User: The target is the ParE-like toxin domain-containing protein from Bacteria, and the binder is a nanobody. Both are numbered sequentially along the chain shown.
Target: MTSDTTREFRRRLAALSPDVRAYARRAYARWMRDPWHPSLQFKTIHQTLPIYSVRIGLHWRAIGVKRDDMIVWFWIGSHKHYDQKVEQLRRTQ
Starting nanobody: EVQLQESGGGLVQAGGSLRLSCAASGRTLSNFTVGWFRQAPGKEREFVAEIIWLIGYTYYADSVKGRFTISRDNAKNTVYLQMNSLKPEDTAVYYCAAKYSSSSEYRYWGQGTQVTVSS

The predicted pose of the binder on its target:
Amino acid sequence: MTSDTTREFRRRLAALSPDVRAYARRAYARWMRDPWHPSLQFKTIHQTLPIYSVRIGLHWRAIGVKRDDMIVWFWIGSHKHYDQKVEQLRRTQ
Amino acid sequence: EVQLQESGGGLVQAGGSLRLSCAASGRTLSNFTVGWFRQAPGKEREFVAEIIWLIGYTYYADSVKGRFTISRDNAKNTVYLQMNSLKPEDTAVYYCAAKYSSSSEYRYWGQGTQVTVSS
């Protein structure tokens, strides 16, 4: 399974602290070796769309959409903002 | 379910530009990936470009990358293909197609619009 990022994801990531960016790099490295590693909590978050989330460190999550054998990451944020984002994505149906 | 109608095809000289439109009806496209395909006489239909509607992520065939741009207008439920620097080998019938973003197969197809590029 491969991945790509959107311009929005890269902009959001660049605005985060260096520590959070390091957490993201480590999560990505682990995801590449084993996407289903329990610490990642890699899971679908939408009933009909192939939208996934992954845990980054203790307090952050990223969201992506699956295209074939690739995840396109389009959002990253804190757990607080994540709950709002997930609800927003479920409502756009 | 989803009905697709292409427009904007025509005759254009090499080096010229055209913009194709694909209007969708029946339902909104938020769950869909929309693409453009083309077929020249005697050849297999080939992928040109696609867009994941929800996030605006675009993907292009190598043969058109840098010359063609796919985009969407949410309010009009419409996908566009801007074709620049056209070449005679771009001559084909262009088809708009849609699939659920969860699917590997395009299921909904327009009737096609002819693009002819003269030298």
The structures and the shifts in binding discussed here are a computational model's predictions; none of them was observed in an experiment. Trial 1 makes the replacement Y57L/S102L in the starting design. Is binding to the target tightened or loosened?

Reply: Loosened, and by a wide margin, the model predicts. The starting design stays the working design. Its Y57, in CDR2, hydrogen-bonds to the target's D4 and lies against D4, M70 and V72, while S102, in CDR3, rests on the target's P50. With leucine at both positions the binder can no longer be placed with confidence, so there are no new contacts to read. Leucine cannot make tyrosine's side-chain hydrogen bond, which may be part of the problem, but the two changes are not separated.

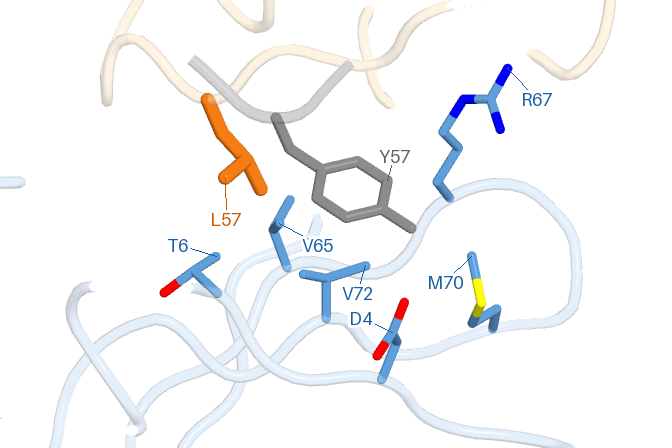
Y57L beside the target's D4, M70 and V72, with the old side chain in gray, the new one in orange and target residues in blue. Only one of the repeated predictions is pictured each time, with dashes for its possible hydrogen bonds; the text counts only contacts that most of the models share.

User: Trial 2 is I55T/Y57W/S102D. Describe the change in predicted affinity.

Reply: Predicted affinity falls steeply, and the working design is unchanged. I55, in CDR2, packs against the target's V65, V72 and F74, a greasy patch. Y57 and S102 have the contacts already described. After the triple replacement the model again finds no dependable placement. Threonine is more polar than isoleucine and probably suits that patch less well, though the blame can't be divided among three changes.

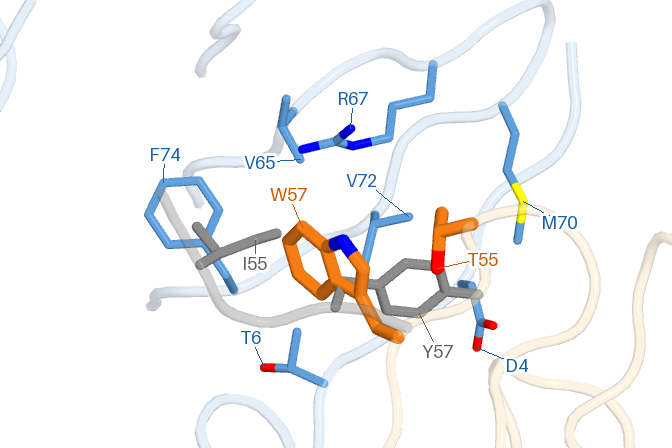
Y57W and I55T, drawn with the target's D4, V65, M70, V72 and F74.

User: Trial 3 is N31T/E105T. True or false: it strengthens binding to the target.

Reply: True, according to the prediction: binding improves, and both replacements carry forward. In CDR1, N31 packs on the target's L49 and hydrogen-bonds to Q93. T31 gives up that hydrogen bond but packs on both residues. Position 105, in CDR3, has no steady target contact before or after. Threonine's methyl group may suit L49 better than asparagine's amide, but the contacts don't show which replacement brings the gain.

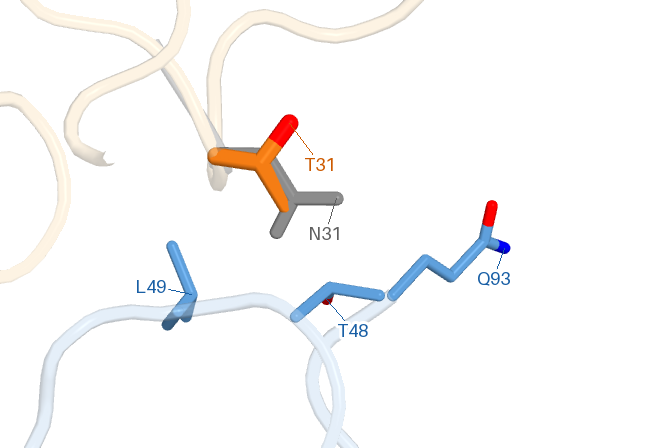
N31T beside the target's T48, L49 and Q93.

User: Trial 4 is I55L alone, in the updated working design. Is binding tightened or loosened?

Reply: Much loosened, by the model's reckoning, so I55 stays. It packs on the target's V65, V72 and F74, and with L55 the predicted placement is no longer trustworthy. Leucine is as greasy as isoleucine and about as large, so greasiness alone isn't enough here. The different branching of the side chain is a plausible cause.

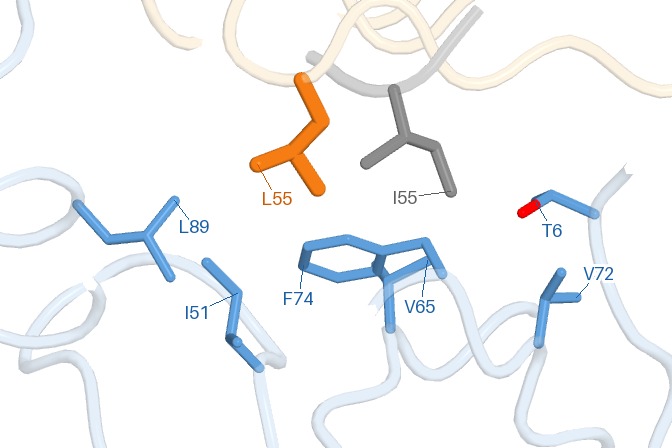
I55L among the target's V65, V72 and F74, with I51 and L89 nearby.

User: Trial 5 tries I55V at the same position. What happens to predicted affinity?

Reply: Predicted affinity holds about steady, and the working design keeps I55. V55 still packs on the target's V65 and F74 but no longer on V72. Valine is smaller than isoleucine yet branches at the same point, which may be why it is tolerated.

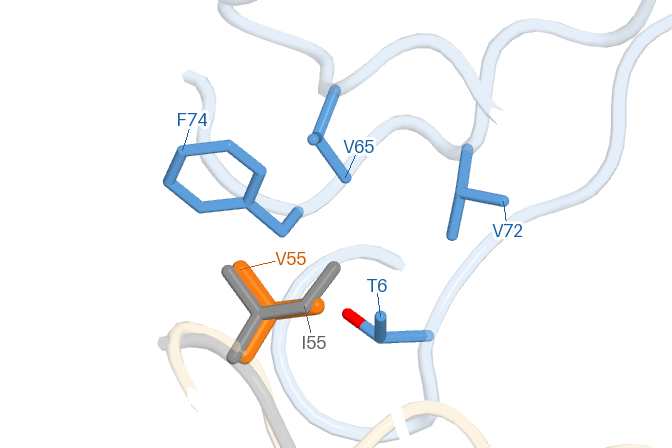
I55V facing the target's T6, V65, V72 and F74.

User: Trial 6 is E50Q. True or false: it strengthens binding.

Reply: False; binding is predicted to become far weaker, and E50 is kept. This CDR2 glutamate forms a salt bridge with the target's R67. Glutamine is nearly the same size but uncharged, and with it the model loses its confident placement. The likely reason is the missing negative charge opposite R67.

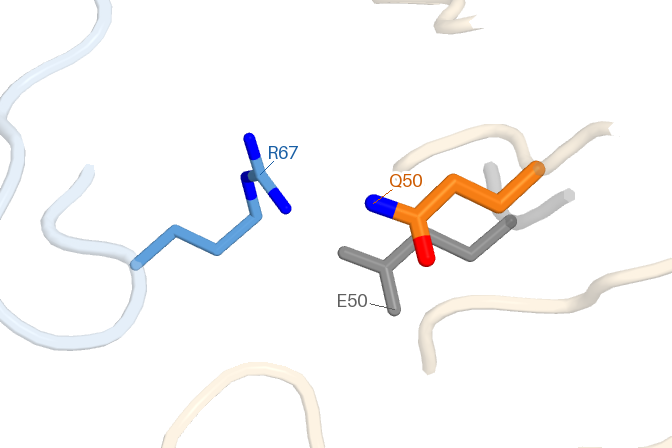
E50Q beside the target's R67.

User: Trial 7 is Y59Q/K99R. Tightened or loosened?

Reply: Loosened a great deal, the model suggests, so neither replacement is kept. Y59, in CDR2, packs on the target's R67; Q59 hydrogen-bonds to it instead. In CDR3, K99 only brushes the target's D68, while R99 sits near R67, which carries the same charge. L54 gains packing on L89 and Y57 on T6, yet these don't rescue the design. Losing the aromatic ring against R67 may matter, but the pair leaves that open.

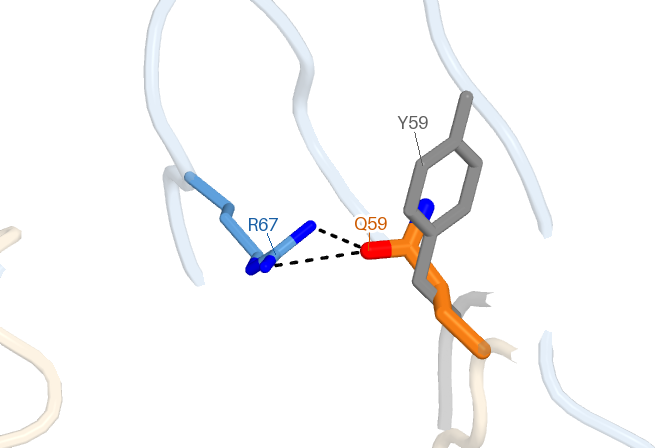
Y59Q beside the target's R67.

User: Trial 8 is K99R/S101I. Describe the change in predicted affinity.

Reply: Predicted affinity rises, and both replacements join the working design. R99 again sits near the target's R67, but now also forms a salt bridge with D68. S101, also in CDR3, merely grazes P50 and K66; I101 packs on P50. Y57 adds packing on T6. The salt bridge and the greasier contact could each contribute. Since K99R is acceptable in this pairing, suspicion in trial 7 shifts towards Y59Q, without proving it.

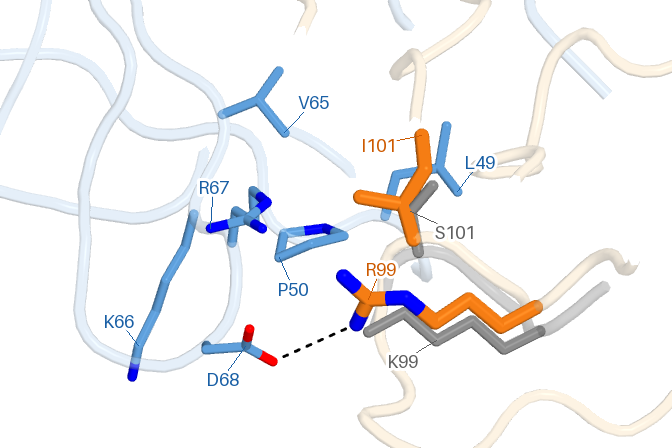
K99R and S101I beside the target's P50, K66, R67 and D68.

User: Trial 9 is I101T/T105E. True or false: binding gets stronger.

Reply: False; the prediction is weaker binding, and the working design stands. T101 still packs on the target's P50, and E105 has no steady contact, just like T105. What disappears is the salt bridge between R99 and the target's D68. That loss may explain the result, though which replacement causes it is unclear.

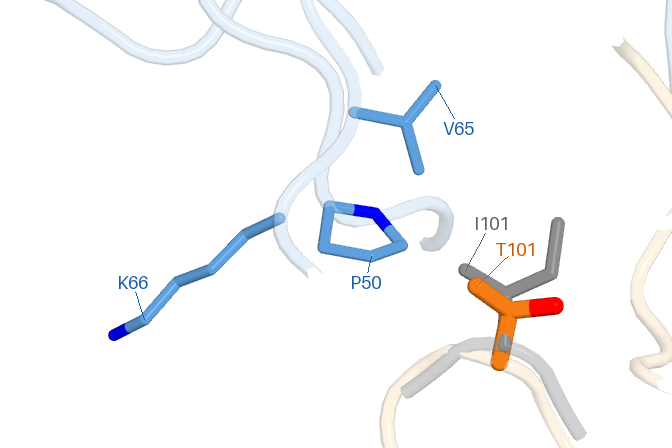
I101T beside the target's P50, V65 and K66.

User: Trial 10 is I55V/G56D/S103G. Is binding tightened or loosened?

Reply: Tightened, in the model's view, and all three carry forward. V55 packs on the target's T6, V65 and F74, where I55 packs on V65, V72 and F74. D56, in CDR2, makes no steady contact, and G103, in CDR3, only skims D68. I55V alone made little difference in trial 5, so the gain may depend on its companions or on the combination. The contacts don't settle it.

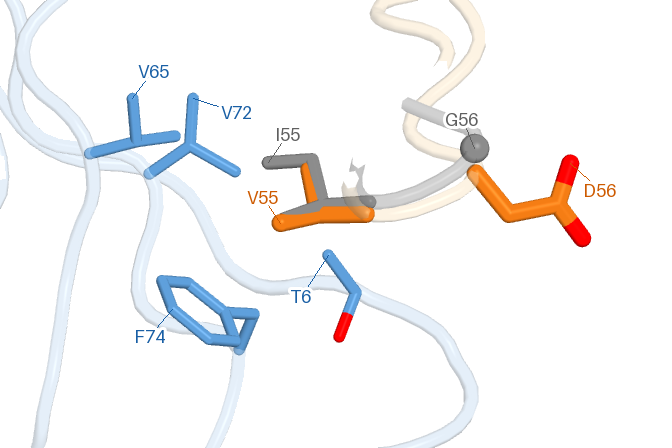
I55V and G56D near the target's T6, V65, V72 and F74.

User: Trial 11 is R99S/S104N. What happens to predicted affinity?

Reply: It stays roughly level, so R99 and S104 remain. S99 loses the salt bridge with the target's D68 but hydrogen-bonds to R67. N104, in CDR3, has only faint contact with R67 and D68. Elsewhere T33 packs on R67, and the backbones of Y100 and G103 hydrogen-bond to it. These new contacts with R67 may offset the lost salt bridge.

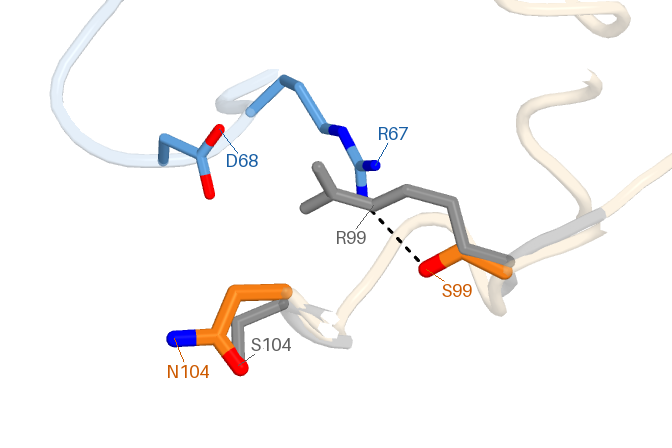
R99S and S104N beside the target's R67 and D68.

User: Trial 12 is V55F. True or false: it strengthens binding.

Reply: False; binding is predicted to weaken, and V55 stays. F55 keeps its packing on the target's V65 and F74 and adds I51, but loses T6. Phenylalanine is greasy enough for this patch, so its larger size is the likelier drawback.

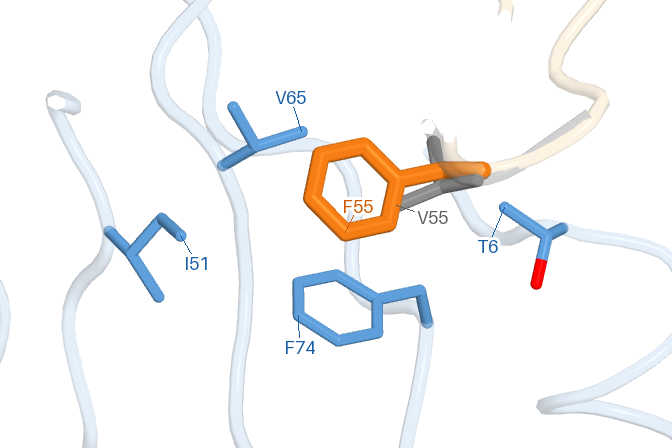
V55F among the target's T6, I51, V65 and F74.

User: Trial 13 is T33I. Tightened or loosened?

Reply: Tightened, the model predicts, and I33 enters the working design. T33, in CDR1, only lightly touches the target's R67, while I33 packs on it. As this is a single replacement, the gain belongs to it. A larger, greasier side chain probably covers the carbon part of R67's side chain better.

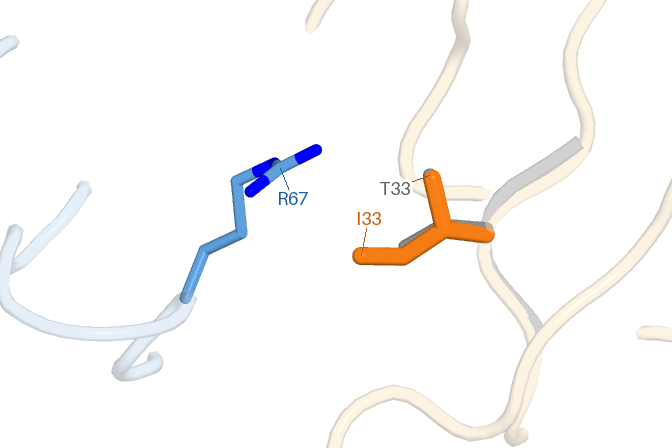
T33I beside the target's R67.

User: Trial 14 is I52T/L54Y. Describe the change in predicted affinity.

Reply: Predicted affinity drops heavily, and both CDR2 residues are retained. I52 packs on the target's R67; T52 hydrogen-bonds to it instead. L54 has slight contact with I51 and T92, whereas Y54 packs on L49, I51, L89 and T92. I101 also gains V65, while S102 loses P50. More contacts clearly don't guarantee a better prediction. Losing I52's greasy packing may be costly, but the pair doesn't isolate it.

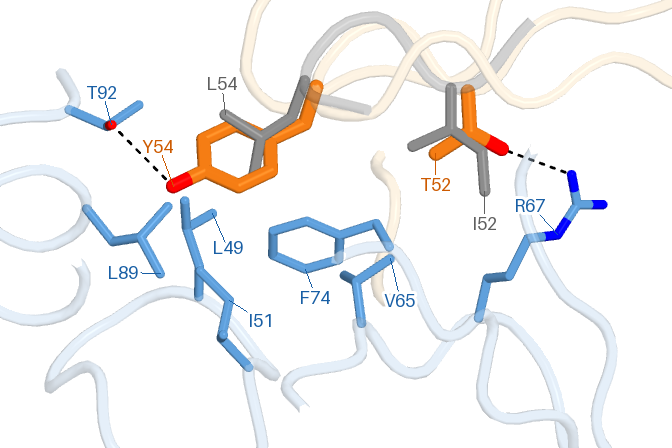
I52T and L54Y among the target's L49, I51, R67, L89 and T92.

User: Trial 15 is I33V/E50K/Y57F. True or false: binding improves.

Reply: False; binding is predicted to be far weaker, and nothing is carried forward. In the working design I33 packs on the target's R67, E50 forms a salt bridge with R67, and Y57 hydrogen-bonds to D4 while packing on D4, T6, M70 and V72. With all three replaced, no reliable placement emerges. K50 would put a positive charge where E50 pairs with positive R67, a likely source of trouble, though the others may contribute.

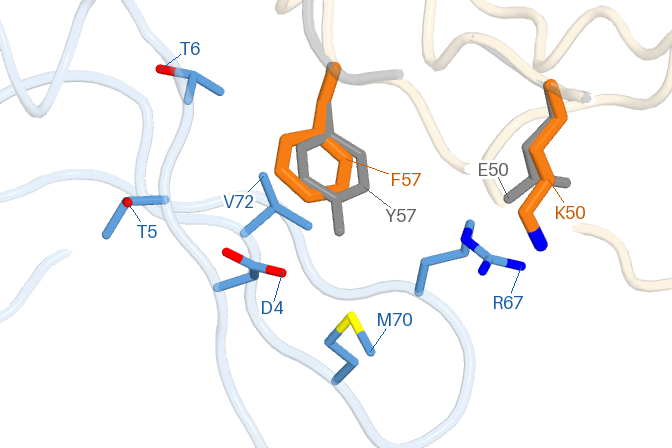
Y57F and E50K beside the target's D4, T6, R67, M70 and V72.

User: Trial 16 is L54I/R99H. Is binding tightened or loosened?

Reply: Strongly loosened, by the model's estimate, so L54 and R99 stay. I54 packs on the target's T92, and T31 gains packing on Q93. H99 has no steady contact, so the salt bridge with D68 is gone. That alone is a poor explanation, because R99S in trial 11 also lost it at little cost. The contacts leave the size of this drop unexplained.

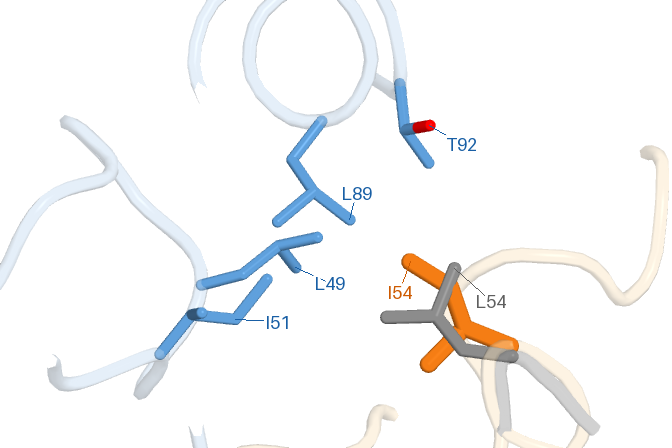
L54I beside the target's L49, I51, L89 and T92.

User: Trial 17 is Y57M. What happens to predicted affinity?

Reply: Predicted affinity falls, and Y57 stays. M57 packs on the target's D4, T5, T6 and V72, but loses the hydrogen bond to D4 and the packing on M70. Y59 takes up both of those, and I101 gains V65, yet the design still ranks lower. Methionine has neither an aromatic ring nor a hydroxyl group, and having both at position 57 seems to matter.

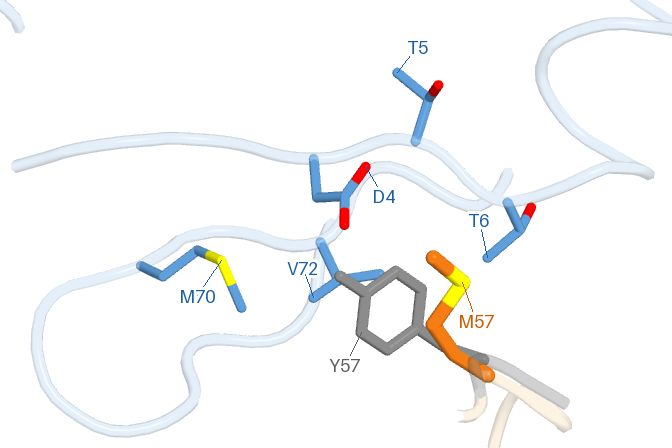
Y57M beside the target's D4, T5, T6, M70 and V72.

User: Trial 18 is T31A/Y106F. True or false: it strengthens binding.

Reply: False; predicted binding is essentially unchanged, and the working design keeps T31 and Y106. T31 packs on the target's L49, while A31 has only marginal contact with L49 and Q93. Position 106, in CDR3, has no steady contact either way. S30 gains a hydrogen bond to the backbone of Q93, and I101 packs on V65, which may make up for the smaller side chain.

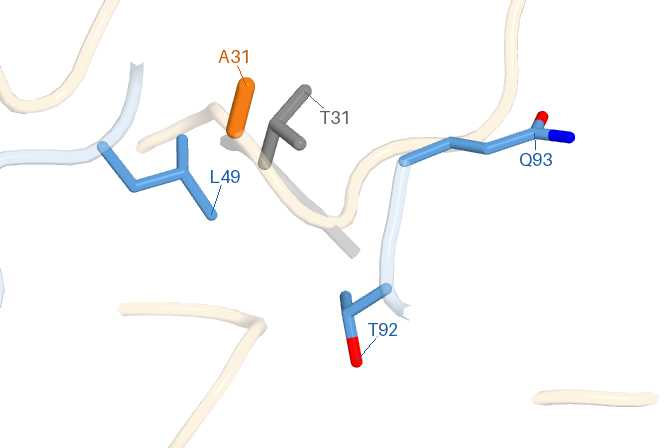
T31A beside the target's L49, T92 and Q93.

User: Which design is best overall, and what does this target want from a binder?

Reply: The best is the working design after trial 13, predicted to bind far better than the start. It carries N31T, T33I, I55V, G56D, K99R, S101I, S103G and E105T.
Final nanobody: EVQLQESGGGLVQAGGSLRLSCAASGRTLSTFIVGWFRQAPGKEREFVAEIIWLVDYTYYADSVKGRFTISRDNAKNTVYLQMNSLKPEDTAVYYCAARYISGSTYRYWGQGTQVTVSS

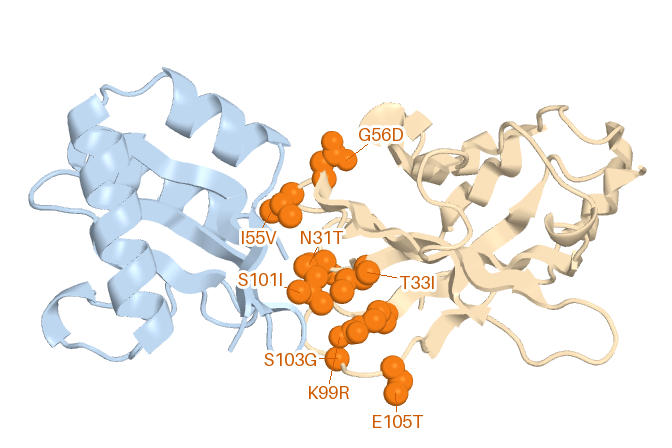
The whole final complex, with the target in pale blue, the binder in pale orange and the side chains that differ from the start as orange spheres.

User: And the lessons, position by position?

Reply: The predictions favor a negative charge at position 50, facing the target's R67: neutral glutamine does badly, and lysine fails in company. Around the same arginine they favor greasy isoleucine at 33, and probably at 52, with tyrosine at 59; the evidence for 52 and 59 comes only from paired changes.

At 55, facing the target's V65 and F74, they favor isoleucine or valine. Leucine and phenylalanine do worse, and threonine fails alongside other changes. At 57, tyrosine is the best choice tried, joining a hydrogen bond to D4 with packing on its neighbors. Methionine is worse, and leucine, tryptophan and phenylalanine all appear in failed combinations.

At 101, isoleucine against P50 looks useful, though it was only tested with partners. S102 also rests on P50, and both designs that replaced it failed alongside changes at 57. Arginine at 99 can pair with D68, but serine with S104N does about as well, so that salt bridge seems helpful rather than essential. Position 31 is forgiving: threonine works, and alanine with Y106F is nearly equal.

What the predictions advise against is removing the charge at 50, changing the side chain's shape at 55, or giving up Y57, even when the replacement promises new contacts elsewhere.